The starting design is a 117-residue nanobody that lies across the strands and neighbouring loops of its target, a DUF2187 domain-containing protein from Erysipelotrichaceae. Every structure and binding effect described here is computed rather than measured.

The target sequence: MLMNRFNLGDIVYFIANGYHIREATVIRTGSGFCTIKFNDNETPAGTRVRVSKLFHTKQEAEVVVEKAHNTLLY

The starting nanobody: QLQLVESGGGLVQAGGSLRLSCTASGSSHPMGWFRQGPGKEREFVASIIGGNGNTSYVDSVKGRFTISRDNAKNTLYLQMNSLKSEDTAVYYCAAKVGRGTSRYDHWGKGTRVTVSS

In silico complex, binder last:
């Protein structure tokens, strides 16, 4: 039962501003939250997010963004 | 096909330094170092995504450890400075090759680091 849990070091995806997929590394875990560090940024600050906001794969995040884009285009 | 081989472990006094190496026979995937101390679960230490500018560290090693990679040599490094007894562990090199998961899926056999007081 791995799909809804994240481990330290996992490479995960977060949708910013409704359509911006950002890749991040999990650097802390706990109690329904993770602290993630975005991989496109060298600053050491982590961001604490609910696990429900994270995706295990870029493809999963892309599906969500694609639905939003299709709505905007039509 | 991706094989990861660690080296550079050994016995060192607290306050000392070691440099771990990991040779990887593949393309530049996300890579990292993990460690497992006596009686503990394996824990994340550091990762590097692409070039040397995209690194992450567990809080307990920030400012002391530096991950880097030399893509021409297919080698991942972990420079460990200001070593503490708490850093005693088997250190594993890892790579994430699969895209259907968030997990690192390729692992070396590990290299032992012992930090004495």

Residues are numbered sequentially along each chain, not by an antibody scheme. In and around the binder's CDR2 loop, I49 and N54 rest against target N39, T55 makes a backbone hydrogen bond to target K37, and S56 sits on target T25. From the framework, F44 covers target L8 and G9, and D59 forms a salt bridge with target R28.

In CDR3, K96 and Y104 lean on target I11. Binder S102 pairs backbone to backbone with that isoleucine and hydrogen-bonds to target D10 and H56, while binder R103 forms a salt bridge with target D10. Each trial makes a swap in the current lead, the best binder so far.

## Trial 1: S56Y

How does the S56Y variant stack up against the starting design? It is predicted to fall far behind, so the start remains the current lead.

The small serine fits against T25 on a target strand. With tyrosine, the binder has no reliable modelled placement, so there are no new contacts to inspect. The likely trouble is an aromatic ring too large for the space.

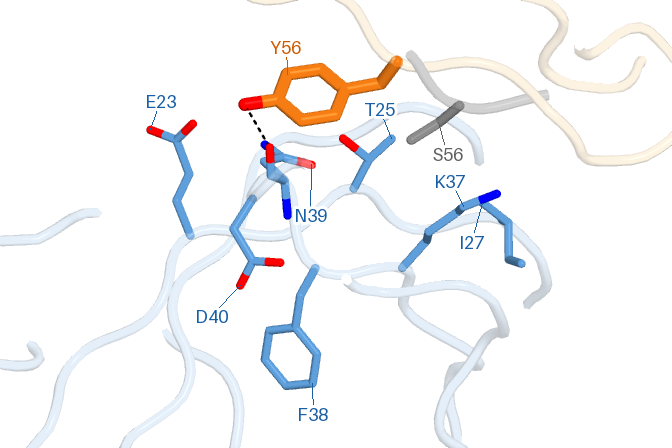
S56Y is shown near target T25, K37 and N39, with the old side chain gray, the new one orange and target residues blue. Here and below, any dashes link polar atoms that lie close in one sampled model; the description keeps to bonds found in a majority of the models.

## Trial 2: G100I

Would G100I tighten or loosen the grip on the target? It is expected to loosen it greatly, and the swap is dropped.

G100, in CDR3, only grazes target T57, yet the isoleucine variant cannot be positioned with confidence. Glycine takes little room and allows backbone angles that a branched residue resists, so its value may lie in the shape of the loop.

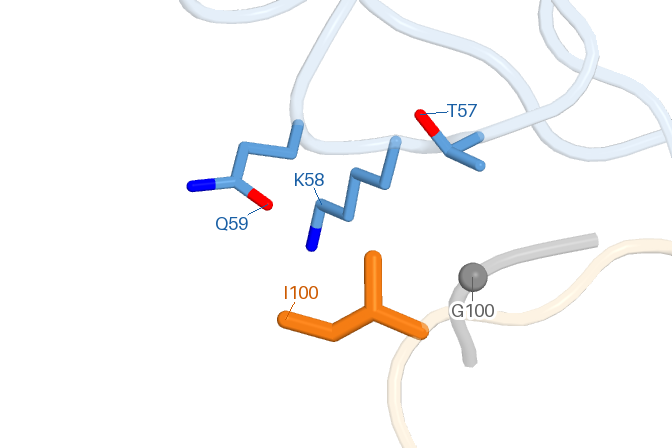
G100I is laid onto the earlier design's pose, beside target T57, K58 and Q59.

## Trial 3: R99Q

Does R99Q leave the nanobody binding better or worse than the current lead? Better, by prediction, and the swap is carried forward.

At this CDR3 position, arginine and glutamine both just brush target T57. The differences appear elsewhere: binder N54 gains hydrogen bonds to target K37 and the backbone of target F38, although binder K62 also comes near the like charge of target R28. A shorter, neutral side chain may let the binder settle a little differently.

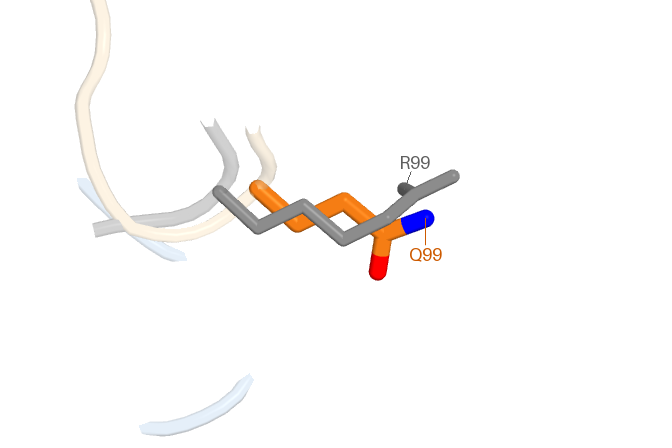
R99Q is shown with no target residue close enough to draw.

## Trial 4: P30A

Is binding better after P30A, or not? Predicted binding is better, yes, and the current lead becomes R99Q+P30A.

This CDR1 proline presses on target I11, which alanine hardly reaches. Meanwhile binder H29 gains a hydrogen bond to target E23, and binder N54 loses its bond to the backbone of target F38. Removing the rigid proline ring plausibly frees the neighbouring histidine to meet the glutamate.

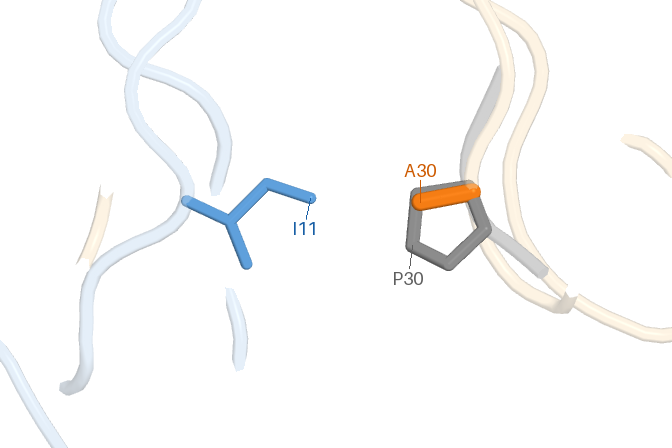
P30A is shown beside target I11.

## Trial 5: S56N

If S56N were adopted, would it be worth keeping? Not especially. Computed binding barely changes, and serine stays.

Asparagine still sits against target T25 and adds a hydrogen bond to it, while binder I49 loses a contact it makes with target I11 in the current lead. A new hydrogen bond need not be a net gain, since both partners must give up bonds to water to form it.

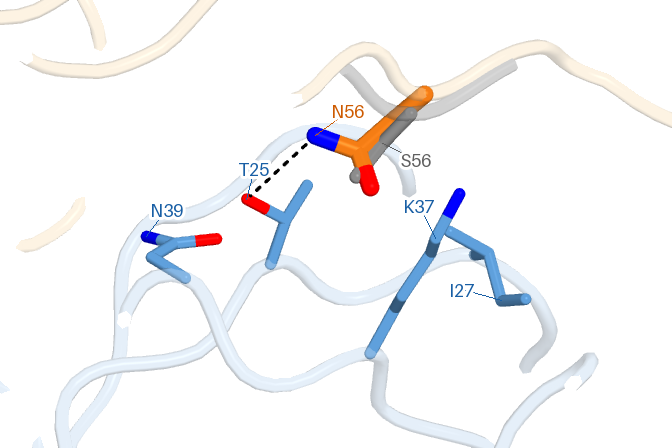
S56N is shown among target T25, I27, K37 and N39.

## Trial 6: Q99N

Where does the Q99N variant stand against the current lead? It is roughly level in predicted binding, so Q99 remains.

Asparagine carries the same amide on a chain one carbon shorter, and each makes only glancing contact with target T57. With so little direct involvement, the exact reach of the amide seems unimportant.

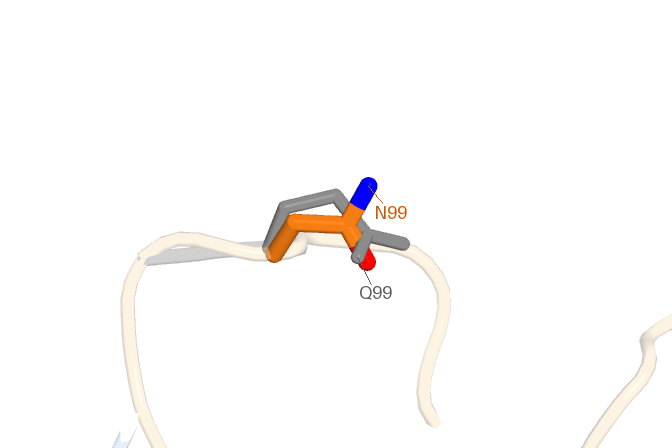
Q99N is shown with no target residue near enough to appear.

## Trial 7: G50V

Would G50V strengthen or weaken the hold on the target? It is predicted to strengthen it, making R99Q+P30A+G50V the current lead.

Neither residue keeps a lasting contact with the target from this CDR2 position. Elsewhere, binder H29 now nestles against target E23 and binder N52 hydrogen-bonds to the backbone of target N39, while binder I49 leaves target I11. Valine restricts the backbone far more than glycine does, so it may steady the loop in a useful shape.

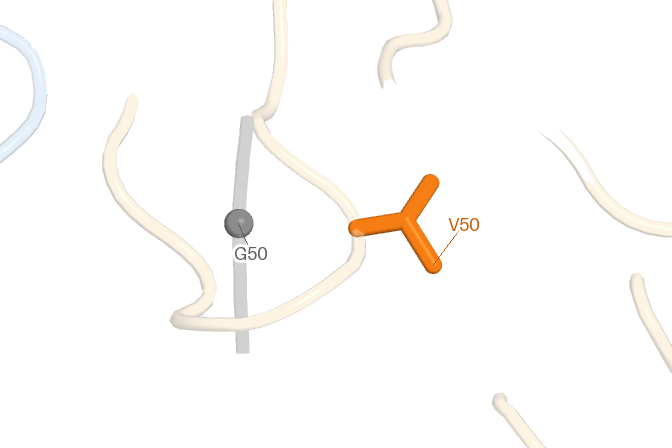
G50V is shown with no target residue within drawing distance.

## Trial 8: A30L

Does binding improve with A30L, or not? It does not. Modelled binding is far worse, and alanine is kept.

Leucine makes the firm contact with target I11 that alanine lacks, but the CDR3 contacts are rearranged. The backbones of binder G100 and T101 gain hydrogen bonds to target Y13, and G100 also pairs with the backbone of target K58. Binder S102 loses its packing against target D10 and its hydrogen bond to target H56, and binder R103 loses its salt bridge. The added bulk probably levers the binder into a poorer fit.

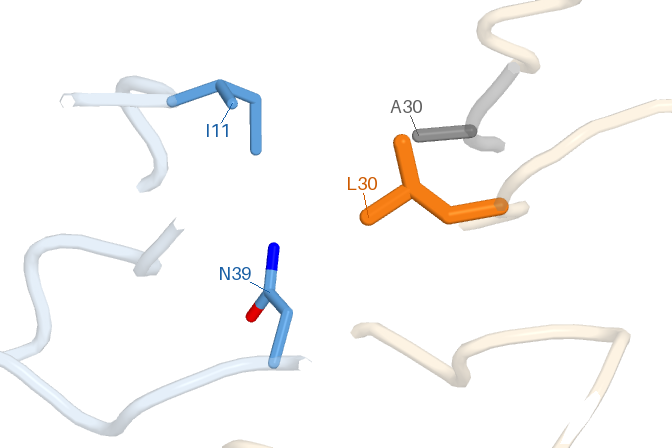
A30L is shown with target I11 and N39.

## Trial 9: Y104M

Would Y104M be worth keeping for the sake of binding? Not particularly. The prediction hardly moves, and tyrosine stays.

Tyrosine lies against target I11, whereas methionine finds no consistent partner on the target. That contact therefore looks dispensable, at least when another large hydrophobic residue fills the position.

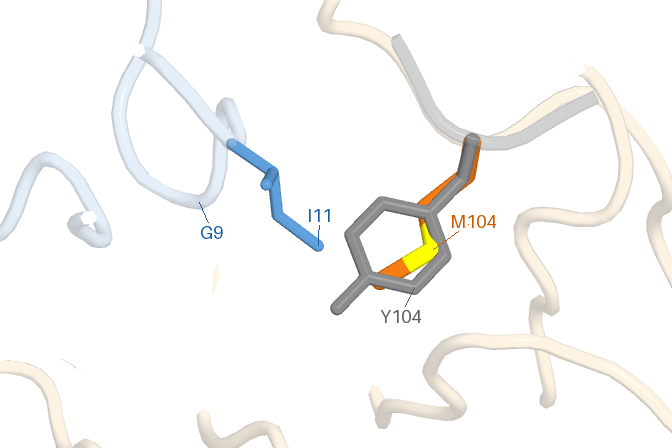
Y104M is shown beside target G9 and I11.

## Trial 10: I49G

How does the I49G variant compare with the current lead? It trails far behind in predicted binding and is set aside.

Isoleucine rests on N39, the target loop residue around which CDR2 gathers. The glycine variant yields no trustworthy bound arrangement. Deleting the side chain probably leaves a gap, and it may also make the loop too mobile.

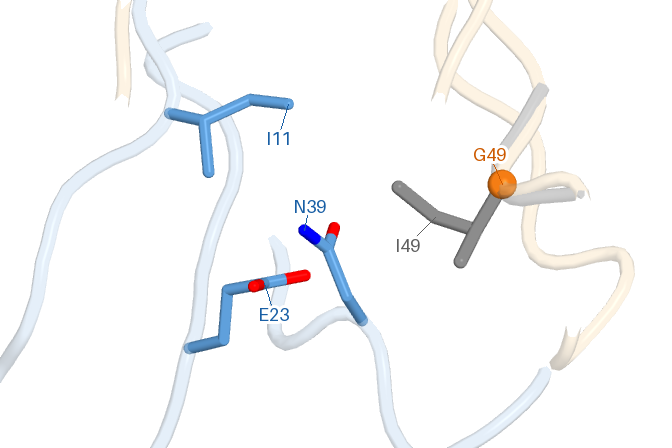
I49G is laid onto the earlier design's pose, near target I11, E23 and N39.

## Trial 11: R103Q

Would R103Q tighten or loosen the grip? Likely neither, as computed binding is about the same. The current lead keeps its arginine.

R103 looks important: besides its salt bridge, it lies along target N7 and D10 and hydrogen-bonds to the backbone of target R5. Glutamine merely skims target N7 and D10. Surface salt bridges often contribute little once the costs of shedding water and fixing a long side chain are paid, and that may be the case here.

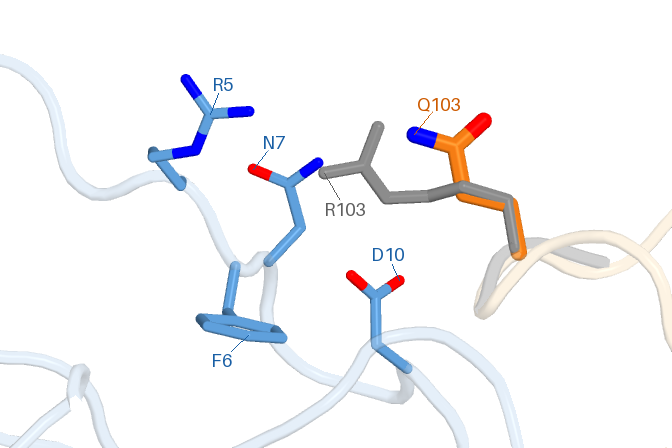
R103Q is shown with target R5, F6, N7 and D10.

## Trial 12: S47N

Does S47N leave binding better or worse? Neither. The predictions look about equal, so the swap is not carried forward.

Serine, at the base of CDR2, scarcely meets target T25, while asparagine reaches far enough to hydrogen-bond with it. Binder Y104 also settles against target G9 and bonds to its backbone. These added contacts do not explain why the outcome is level.

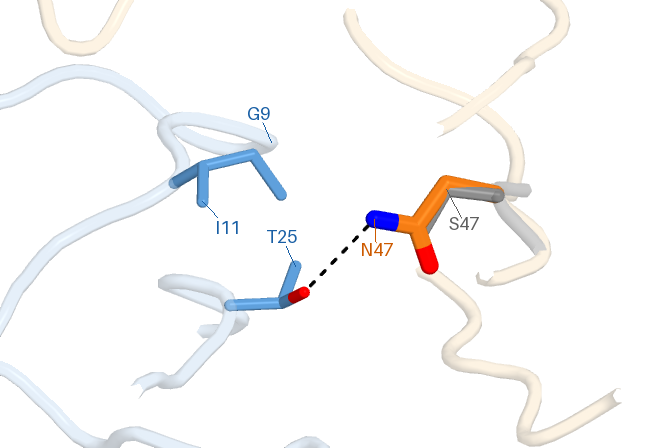
S47N is shown near target G9, I11 and T25.

## Trial 13: Y104Q

Is binding better after Y104Q? No, it is predicted to be far worse, and tyrosine is retained.

In place of a complex with tyrosine against target I11, there is no dependable placement at all. Losing that contact is unlikely to be the whole cause, because methionine loses it too. Glutamine is close to methionine in size but polar, which suggests that this position needs hydrophobic character, perhaps to support CDR3 itself.

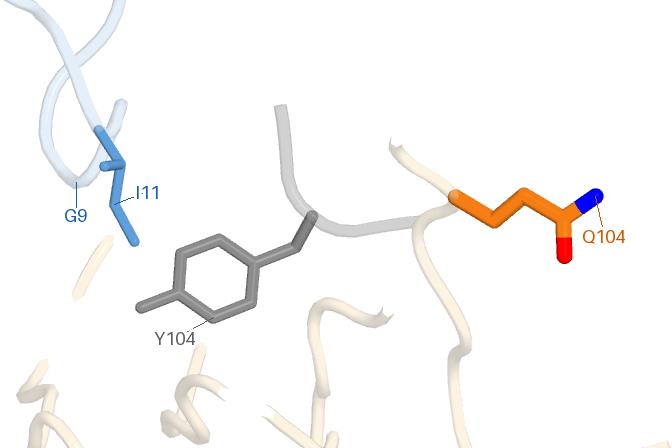
Y104Q is laid onto the earlier design's pose, beside target G9 and I11.

## Trial 14: S56Q

If S56Q were adopted, would it earn its place? No, modelled binding declines, and serine stays.

Glutamine keeps the contact with target T25 and extends to target K37. However, binder T55 loses its backbone hydrogen bond to that lysine, and the positive charge of binder K62 moves close to it. Binder N54 also loses a bond to the backbone of target N41. Size seems to govern position 56: asparagine is tolerated, glutamine costs something and tyrosine costs much more.

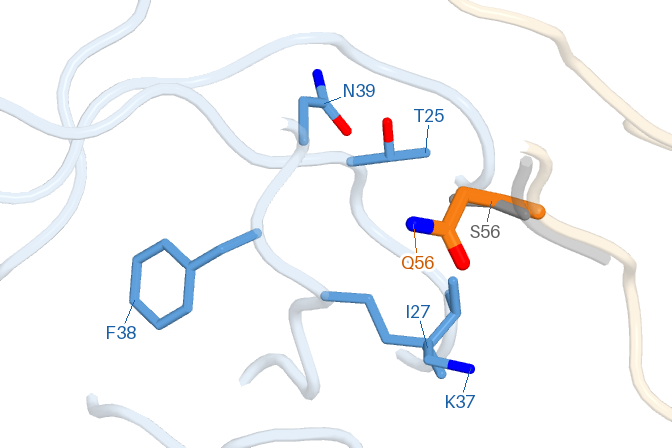
S56Q is shown among target T25, I27, K37, F38 and N39.

## Trial 15: I49E

How does the I49E variant measure up to the current lead? It is expected to bind far less well, and isoleucine remains.

Glutamate puts a charge where a nonpolar side chain meets target N39, and the binder's position becomes uncertain. Burying a carboxylate is costly, and nearby target E23 may repel it. Taken with the glycine result, this suggests a need for nonpolar bulk.

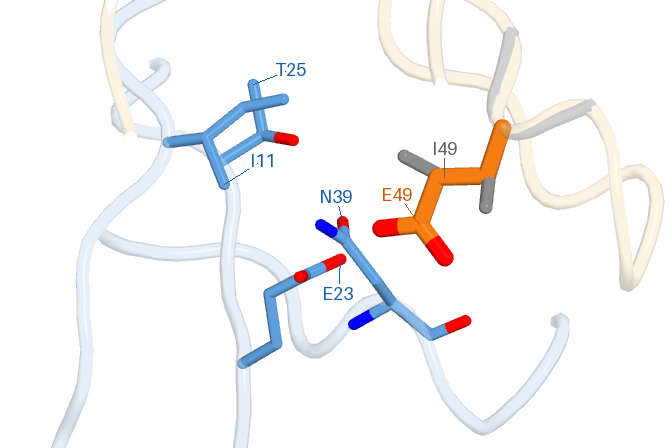
I49E is laid onto the earlier design's pose, near target I11, E23, T25 and N39.

## Trial 16: G100P

Would G100P firm up or slacken the hold on the target? It is predicted to slacken it sharply, so glycine is kept.

Proline, like glycine, only brushes target T57, so the contacts offer no explanation. Proline and isoleucine both limit backbone angles and add bulk, which supports the inference that CDR3 needs glycine's freedom or small size here.

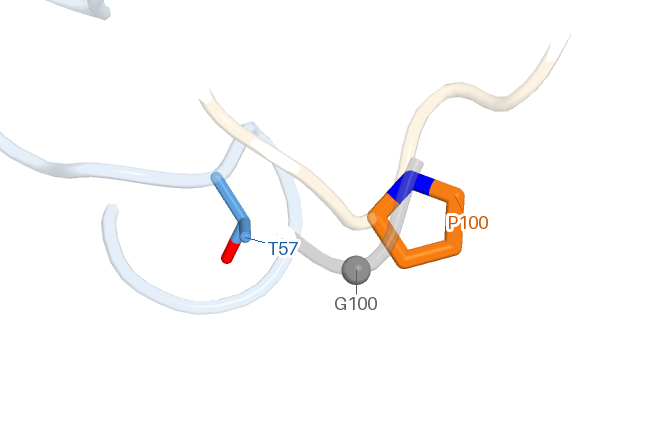
G100P is shown beside target T57.

## Trial 17: R103Y

Does R103Y leave the nanobody binding better or worse than the current lead? Worse, according to the prediction, and the swap is dropped.

Tyrosine gives up arginine's salt bridge and its contacts with target R5 and N7, keeping only a light touch on target D10. Glutamine loses the salt bridge without a clear penalty, so the more likely problem is accommodating a broad, stiff ring.

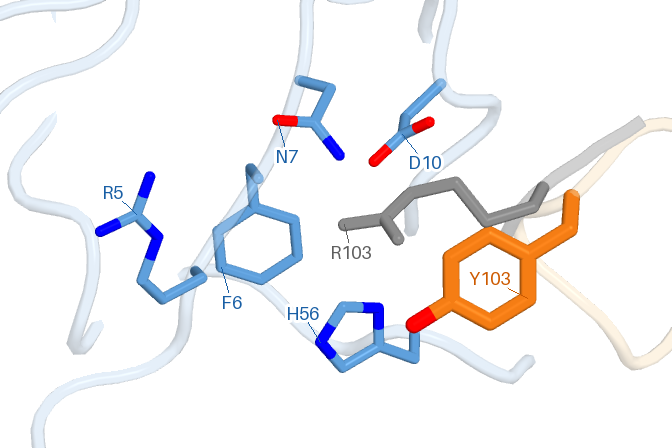
R103Y is shown with target R5, F6, N7, D10 and H56.

## Trial 18: R103S

Is binding better after R103S, or not? It is no better. Predicted binding is essentially unchanged, and the current lead stands.

Serine, like tyrosine, trades arginine's contacts for a faint one with target D10. Their different outcomes suggest that the shape of the replacement matters more here than the lost charge.

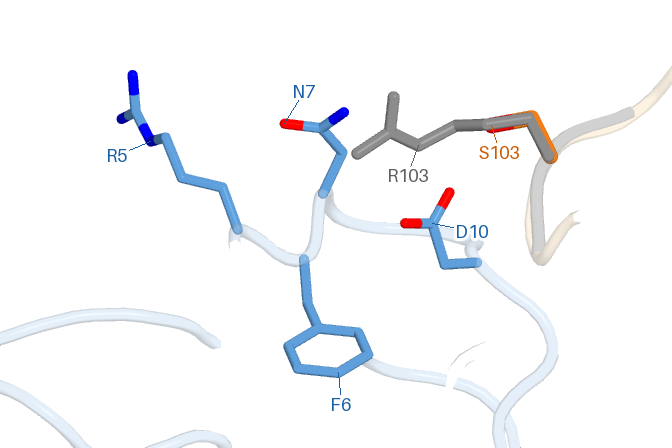
R103S is shown with target R5, F6, N7 and D10.

## What this target wants

The best design in the series is R99Q+P30A+G50V, which is predicted to bind far better than the start and has a confidently modelled interface.

Its sequence: QLQLVESGGGLVQAGGSLRLSCTASGSSHAMGWFRQGPGKEREFVASIIVGNGNTSYVDSVKGRFTISRDNAKNTLYLQMNSLKSEDTAVYYCAAKVGQGTSRYDHWGKGTRVTVSS

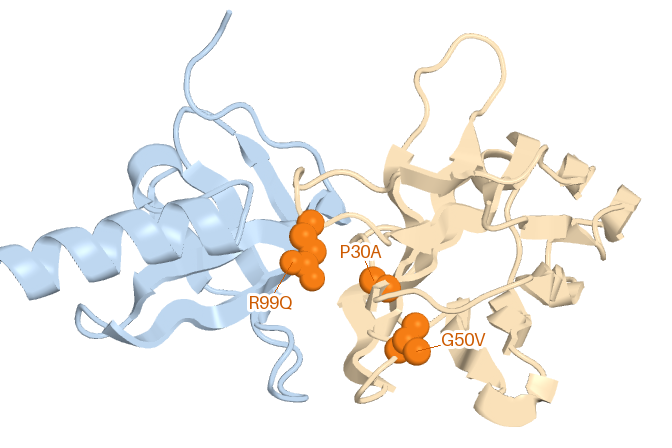
The whole final complex is shown with the target pale blue, the binder pale orange and the side chains that differ from the start as orange spheres.

The predictions favor a binder that engages target N39 with I49, N52 and N54, and target I11 with K96, S102 and Y104. Around these, binder H29 meets target E23, binder F44 covers target L8 and G9, binder T55 bonds to target K37, and binder D59 pairs with target R28. Of these positions, only 49 and 104 are tested by swaps.

The favored side chains in the binder are nonpolar isoleucine at 49, a large hydrophobic residue such as tyrosine or methionine at 104, and a compact polar one such as serine or asparagine at 56. Positions with little direct contact matter too, probably through loop shape: the predictions favor alanine at 30, valine at 50, a neutral amide at 99 and glycine at 100. Position 47 accepts serine or asparagine, and 103 accepts arginine, glutamine or serine.

For predicted binding, the things to avoid are leucine's bulk at 30, long or aromatic side chains at 56, glycine or a negative charge at 49, a restrictive residue at 100, tyrosine at 103 and polar glutamine at 104.